User: An arginine juts from a helix of my target, an NlpC/P60 domain-containing protein from Eubacteriales, and a 79-residue minibinder is modelled against it.

Target: MKYLKSKLFTSLFATLLILSFCMAKPAQVHASNADSAKMARWMSICSSMADNIEKKHFVYSNGGTARTYNSAVKRSRRSNCALYVSWCLQKYGALGSGQTFYIRRGSSSIRKNFGHWKKKKVQVIRVNKRASRVNLKKGDVVLWSGLGHTNIYAGKNSSGERLWFDAGKAATYGHHSGSRFNNIGKKTQGYLNSKTVSYIIRIKGL

Starting binder: SDDDDDEKRNDRAPALLDKLAKMTDKQIEELFQKFFEKHPDAKKEVMKELEKFRKKNPDPDDAQAFFIGQTAKAIVKNE

Computed backbone of the complex, before any changes:
């Protein structure tokens, strides 16, 4: 009995300690598990979409593209930074099926695309500041002024470097149209810290 | 078809996380406890990945979201 109780106590205690650490919420953890599941879902959508684009051998293109991932995977297998973000937002439910946006157009075109957004699900924030001066929240969609680029903020690593979900190009590479993505998935991109953020699209309730 | 099956597999973790987002903390805790008791190897892998994540990501709320995300992926993998 003593040996059996000791073995059961050790195994149960280790299990409870693991759950207690993450589930009992130390004083510094403020989100409920359900709220954390919402953030985990958004991050999982962003990760899975990037994986799908890579595994299905999509090529980077601004033309010959489709308005949904499902159509693109069956036909063109072409995407870009804005379509990647659009398809993630469609999967989350912040854009309707087939709703997309383009980031190289003038401000009126950006506002027109924002008119299709479910305003109960997102906040659109005009920023126009250097990224180093902007307090980003994990999950923010960022539109970059002058770069023709958009991506999704994924938080910081332990070194304080910002992580991004991206499906595009690094500014220094010449492999854009008609090539595979040279900047897909979750990565640091330190050069972005000196660039200007034009808009943040923030999902409510994260 | 293979394309339809791939898409269903890729959507399983986000779909489970959508269900978890509608549950109470106690329901999520009980679900994870039952899963880890049944799958101790998955528990080891999730805790290993959580430790690596926390070294690079000091925000405790981010660690909780990562833990829940990784556990959902493990559940889907073991279905």
């Amino acid at each position: 009995m003593k040996y059996l109780k000791s073995k059961l106590f050790t195994s149960l205690f280790a299990t409870l300690l693991i759950l207690s650490f993450c589930m009992a919420k130390p004083a510094q953890v403020h989100a409920s598990n359900a709220d954390s599941a919402k953030m985990a879902r958004w991050m999982s959508i962003c990760s899975s979409m990037a994986d799908n684009i890579e595994k299905k051998h999509f090529v980077y293109s601004n033309g010959g593209t489709a308005r949904t991932y499902n159509s693109a995977v069956k036909r063109s297998r072409r995407s870009n930074c804005a379509l990647y973000v659009s398809w993630c937002l469609q999967k989350y439910g912040a854009l309707g099926s087939g709703q997309t946006f383009y980031i190289r157009r003038g401000s009126s075109s950006i506002r027109k695309n924002f008119g299709h957004w479910k305003k109960k699900k997102v906040q659109v924030i005009r920023v126009n500041k250097r990224a180093s001066r902007v307090n980003l929240k994990k999950g923010d969609v960022v539109l970059w002024s002058g770069l023709g680029h958009t991506n999704i903020y994924a938080g910081k690593n332990s070194s304080g470097e910002r992580l991004w979900f991206d499906a595009g190009k690094a500014a220094t590479y010449g492999h854009h149209s008609g090539s595979r993505f040279n900047n897909i998935g979750k990565k640091t991109q330190g050069y972005l810290n000196s660039k200007t953020v034009s808009y943040i699209i923030r999902i409510k309730g994260l | 078809s293979d394309d339809d099956d791939d898409e269903k597999r890729n959507d399983r973790a986000p779909a489970l996380l959508d269900k978890l987002a509608k549950m109470t903390d106690k329901q999520i805790e009980e679900l994870f406890q039952k899963f880890f008791e049944k799958h101790p190897d998955a528990k080891k892998e999730v805790m290993k990945e959580l430790e690596k994540f926390r070294k690079k990501n000091p925000d405790p709320d981010d660690a909780q979201a990562f833990f829940i995300g990784q556990t959902a992926k493990a559940i889907v993998k073991n279905e």

How do they meet?

Expert: The binder's first helix lies across that arginine, Arg41, while its second and fourth helices gather around the target's Asn33 and Ser36. All structures and binding outcomes here are computed predictions, not measurements. Each step mutates the incumbent, the best binder so far.

User: The binder's Ala65 rests against the target's Ser36 and Met39. What does Ala65 to Ser do?

Expert: It is predicted to strengthen binding, giving a new incumbent. Serine keeps those contacts and hydrogen-bonds to the target backbone at Ser36 and Ala40, so a hydroxyl that fits the same small space probably helps. The binder's Asp3 and Glu7 also reach the target's Lys56.

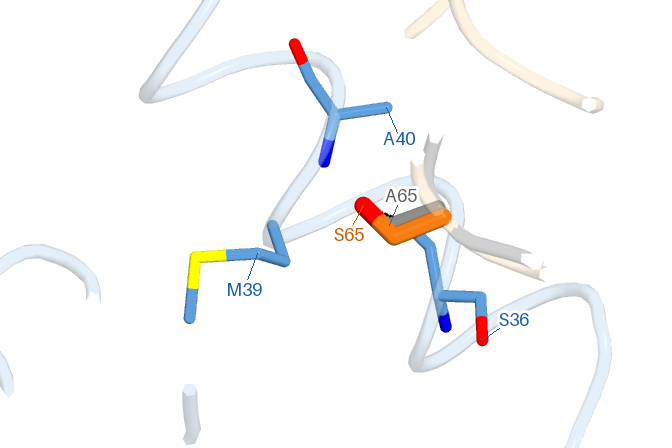
Ala65 to Ser beside the target's Ser36, Met39 and Ala40, with the old side chain gray, the new one orange and target residues blue. These views use one predicted model apiece and draw its polar contacts as dashes; the text follows the consensus of the predictions, so the two can differ.

User: Next come Phe32 to Met and Ala63 to Phe. Phe32 has no lasting target contact, and Ala63 grazes the target's Cys22.

Expert: The pair is expected to reduce affinity and is dropped. Neither new residue settles on the target, and the contacts with its Lys56 disappear. Altered packing within the binder could be responsible, but neither mutation can be singled out.

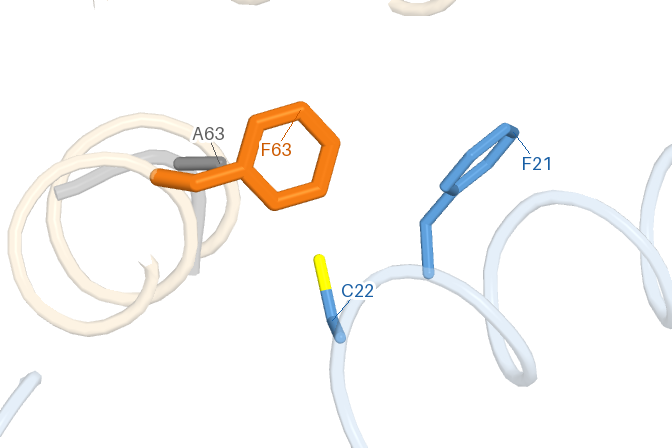
Ala63 to Phe near the target's Phe21 and Cys22.

User: What about Leu17 to Phe, where the leucine lies against the target's Ala40 and Arg41?

Expert: Predicted binding weakens sharply, and the incumbent stays. The binder no longer has a reliable placement, so new contacts cannot be read. Presumably the rigid ring is too bulky for a spot that accommodates leucine.

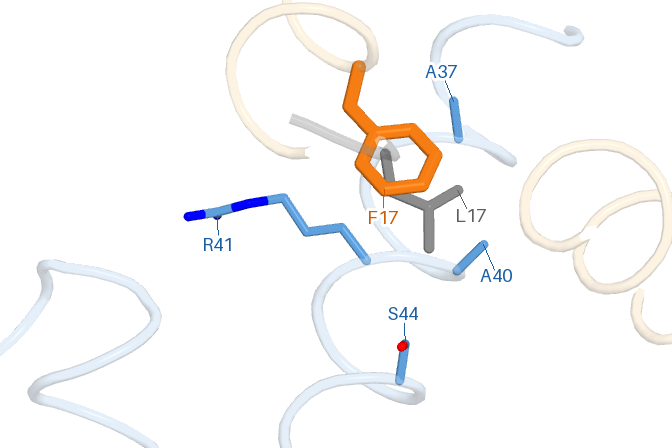
Leu17 to Phe among the target's Ala37, Ala40, Arg41 and Ser44.

User: Asp25 sits against the target's Ser32 and Asn33, hydrogen-bonding to the latter's backbone. How does Asp25 to Phe fare?

Expert: Expected affinity falls steeply, so it is discarded. The binding arrangement becomes uncertain. Phenylalanine's side chain cannot make that hydrogen bond and may also crowd this polar patch.

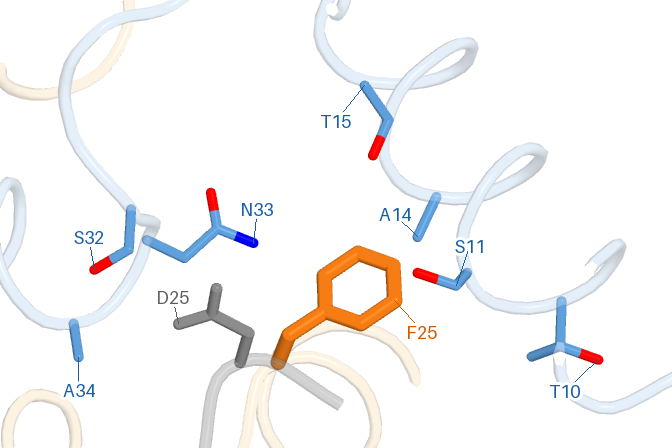
Asp25 to Phe with the target's Ser32, Asn33 and Ala34.

User: Now Pro14 to Phe with Asn57 to Thr. The proline contacts the target's Ser44 and Ile45, and the asparagine skims its Lys156 and Asn157.

Expert: Together they are predicted to strengthen binding greatly, and both join the incumbent. Phe14 covers the target's Ser44, Ile45 and Lys91, and its backbone hydrogen-bonds to Arg41. The binder's Asn10 now bonds to the target's Ser48, and its Leu17 reaches Ala37, while Thr57 stays peripheral. Burying more surface and removing a proline from a helix are plausible reasons, though neither mutation is tested alone.

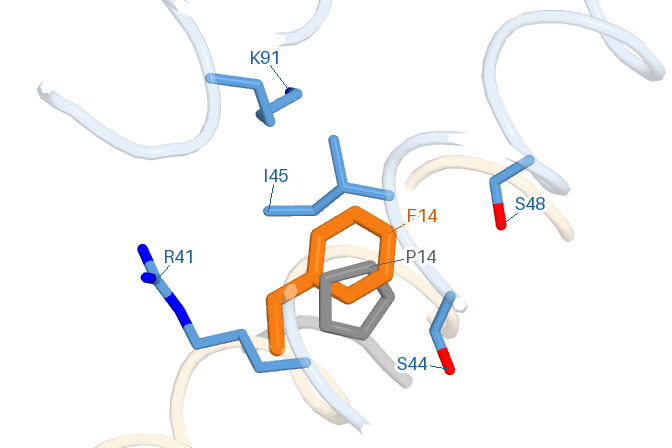
Pro14 to Phe beside the target's Arg41, Ser44, Ile45 and Lys91.

User: And Asp3 to Glu with Pro58 to Leu? Asp3 brushes the target's Lys55 and Lys56, and Pro58 leans on its Ser158.

Expert: Predicted affinity is about the same, so neither is kept. Glu3 remains marginal, and Leu58 only grazes the target's Ser158, suggesting that the proline's contact matters little.

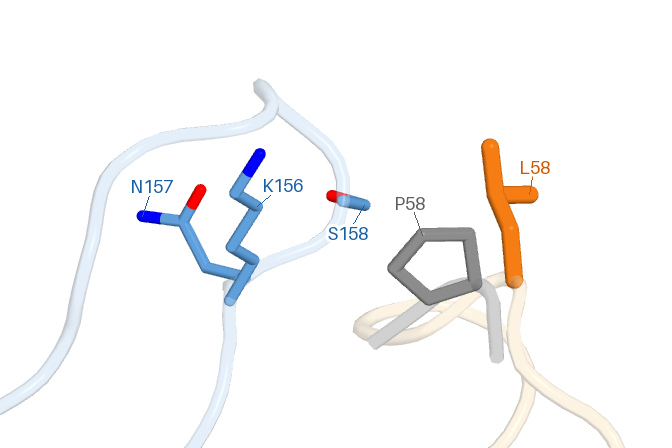
Pro58 to Leu near the target's Lys156, Asn157 and Ser158.

User: Glu7 contacts the target's Asn52, hydrogen-bonds to its Tyr69 and forms a salt bridge with its Lys56. What follows from Glu7 to Lys?

Expert: This is predicted to weaken binding and is set aside. Those interactions vanish, and the lysine lies near the target's Lys91, where like charges probably repel. The binder's Asp3 takes over from Asp4 in pairing with the target's Lys56, evidently without making up the loss.

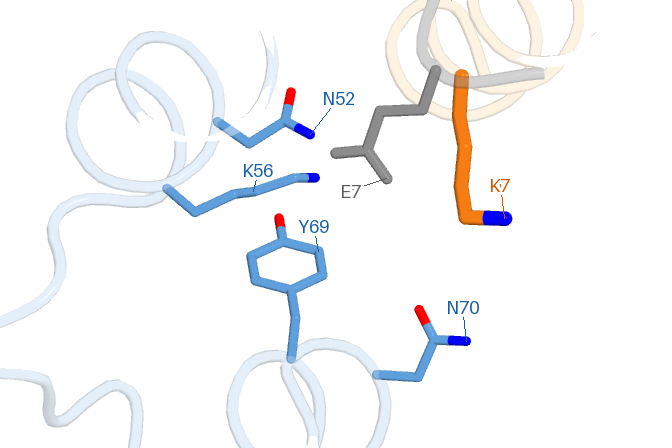
Glu7 to Lys among the target's Asn52, Lys56 and Tyr69.

User: Take Asp18 to Asn with Asp25 to Gly. Asp18 lies against the target's Arg41, and Asp25 holds the backbone of its Asn33.

Expert: A reduction in affinity is expected, leaving the incumbent in place. Asn18 still meets the target's Arg41, but Gly25 loses the hydrogen bond and most of its contact. Both replacements of Asp25 remove that bond, making it the likelier cause, although Asn18 may contribute.

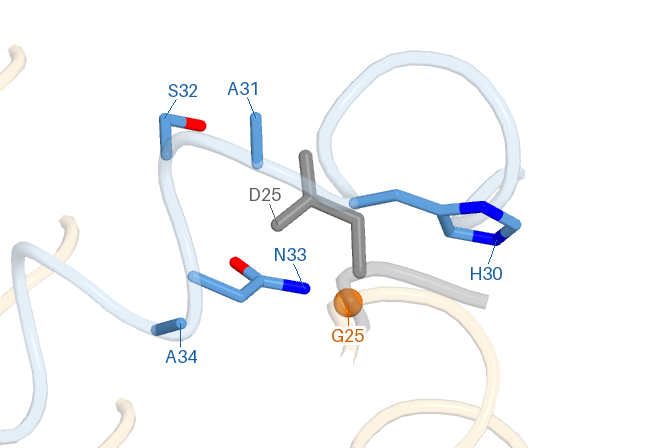
Asp25 to Gly beside the target's His30, Ser32 and Asn33.

User: What of Asp18 to Glu, again at the target's Arg41, with Glu37 to Tyr, where the glutamate has no regular partner on the target?

Expert: No real change in binding is predicted, and the incumbent stands. Glu18 rests on the target's Arg41 much as aspartate does, and Tyr37 finds no partner, so there seems little to gain.

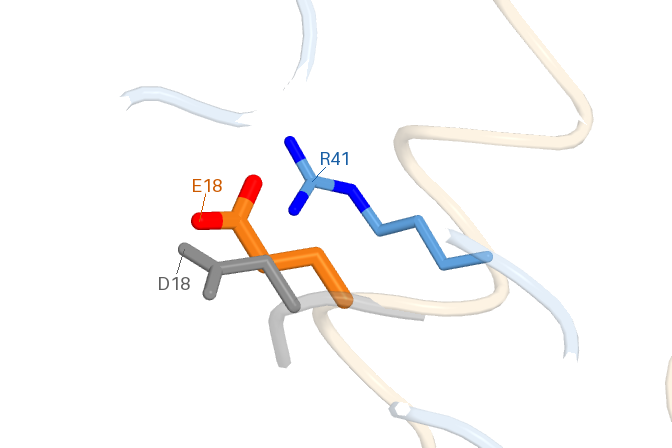
Asp18 to Glu next to the target's Arg41.

User: Asn10 hydrogen-bonds to the target's Ser48. How about Asn10 to Gln?

Expert: Expected affinity holds level, so asparagine stays. The longer amide lies against the target's Ser48 and bonds to Asn52 instead, apparently an even trade, although the backbone bond from the binder's Phe14 is lost.

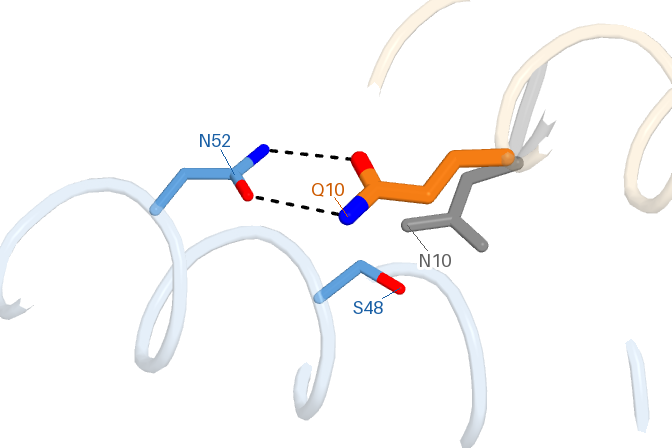
Asn10 to Gln with the target's Ser48 and Asn52.

User: And Leu50 to Phe, where the leucine just reaches the target's Cys22?

Expert: It leaves predicted binding essentially unchanged and is not adopted. The ring settles on the target's Phe21, and the binder's Asp61 moves against the target's His30 and Ala31. The contacts do not explain why this brings no benefit.

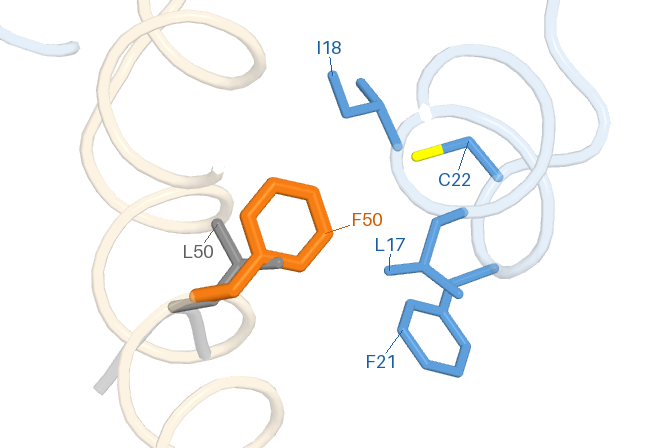
Leu50 to Phe near the target's Phe21 and Cys22.

User: Now Asp18 to Glu with Lys56 to Glu. Asp18 touches the target's Arg41, and the binder's Lys56 makes a backbone-to-backbone hydrogen bond with the target's Ser158.

Expert: Affinity is expected to stay similar, and the incumbent remains. Both contacts survive. A bond between backbones needs no particular side chain, which probably explains why reversing the charge is tolerated.

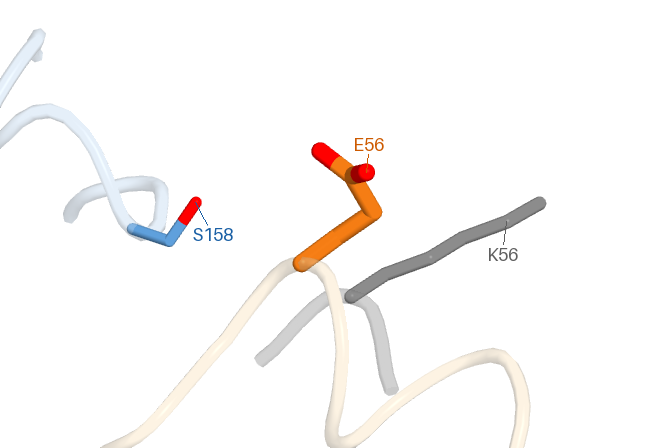
The binder's Lys56 to Glu beside the target's Ser158.

User: Neither Phe36 nor Lys43 in the binder consistently touches the target. What do Phe36 to Leu and Lys43 to Glu do?

Expert: They make little difference to predicted binding and are not retained. Leu36 stays clear of the target, and Glu43 only brushes its Lys5, so both positions seem to lie outside the main interface.

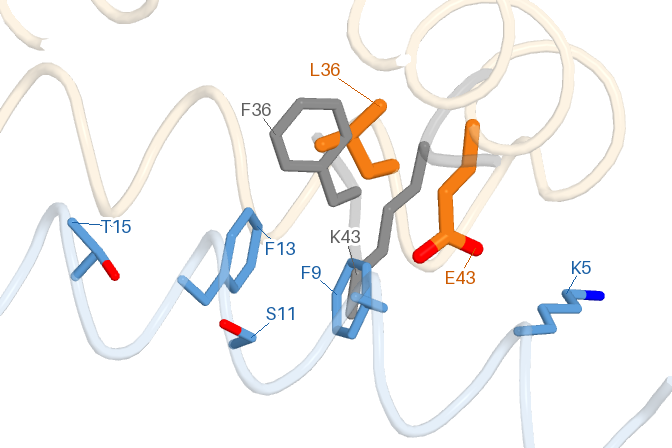
Lys43 to Glu and Phe36 to Leu, with the target's Lys5, Phe9 and Phe13.

User: Consider Gln64 to Asn with Ser65 to Ala. Gln64 hydrogen-bonds to the target's Asn33 and Ser36 and to its backbone at Ala31 and Ser32, while Ser65 contacts its Ser36 and Met39.

Expert: Predicted affinity hardly moves, so the incumbent is kept. The binder shifts, with Asn64 still bonding to the target's Asn33 and Ser36 but not its backbone, and Ala65 packing as serine does. A new salt bridge from the binder's Asp25 to the target's Lys25 may compensate. Ser65 already lacks its earlier backbone bonds in this incumbent, so its advantage may depend on context.

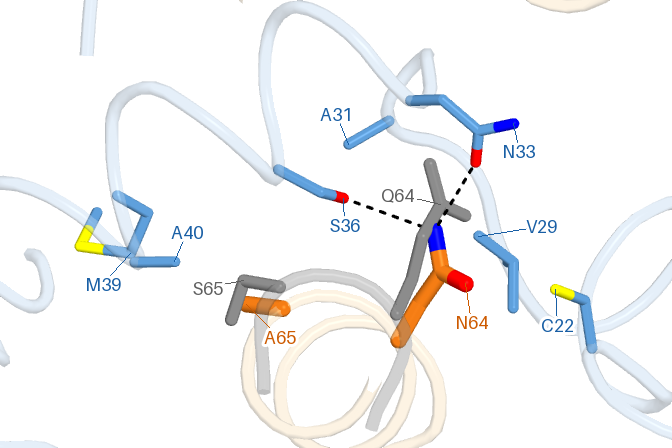
Gln64 to Asn and Ser65 to Ala among the target's Ala31, Asn33, Ser36 and Met39.

User: What about Asp18 to Tyr, at the target's Arg41, with Asp61 to Lys, where the aspartate skirts its His30, Ala31 and Ser36?

Expert: Binding is predicted to be comparable, and neither goes forward. Tyr18 lies on the target's Arg41, and Lys61 remains at the margin. Neither position appears to need a negative charge.

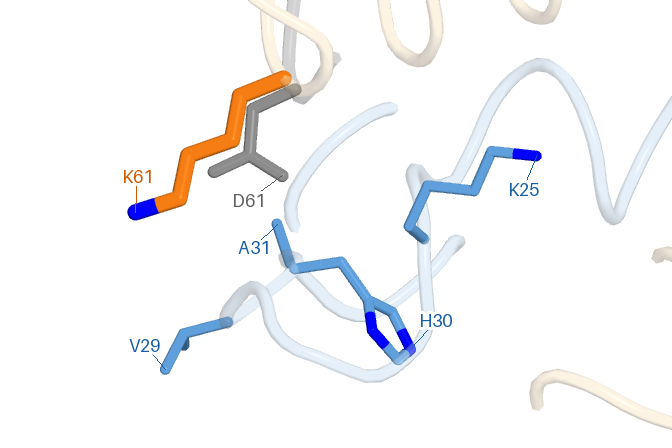
Asp61 to Lys near the target's Val29, His30 and Ala31.

User: And Phe36 to Met with Thr57 to Val? Phe36 stands off the target, and Thr57 grazes its Lys156.

Expert: The pair is expected neither to enhance nor to reduce affinity appreciably, so the incumbent holds. Met36 skims the target's Phe21, and Val57 its Lys156 and Leu163, probably too lightly to matter.

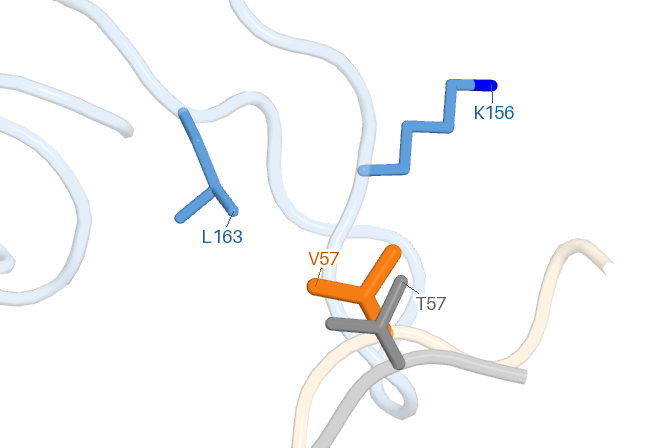
Thr57 to Val beside the target's Lys156 and Leu163.

User: Which design comes out best, and what does this target want?

Expert: The best carries Ala65 to Ser, Pro14 to Phe and Asn57 to Thr. It has a confidently modelled interface and is predicted to bind far more strongly than the start.

Final binder: SDDDDDEKRNDRAFALLDKLAKMTDKQIEELFQKFFEKHPDAKKEVMKELEKFRKKTPDPDDAQSFFIGQTAKAIVKNE

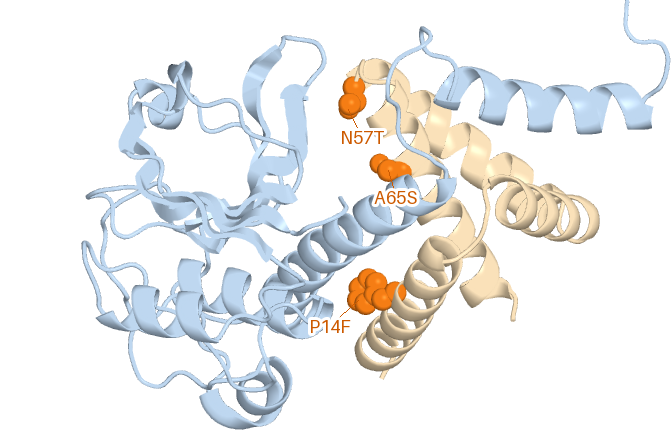
The whole final complex, with the target pale blue, the binder pale orange and side chains that differ from the start as orange spheres.

The predictions favor a hydrophobic center on the binder's first helix: phenylalanine at 14 over the target's Ser44 and Ile45, introduced together with Thr57, and leucine at 17 against the target's Ala40 and Arg41. Around it they favor glutamate at binder position 7 for the target's Lys56 and Tyr69, aspartate at 25 for the backbone of its Asn33, and a small residue, preferably serine, at 65. Either amide serves at 10, and apparently at 64. The binder's Asp11 and Asp62 pair with the target's Lys91 and Lys138, though their importance is untested.

Binder positions 18, 56 and 61 appear tolerant. The predictions argue against phenylalanine at 17 or 25, lysine at 7, the pairing of Met32 with Phe63, and probably glycine at 25.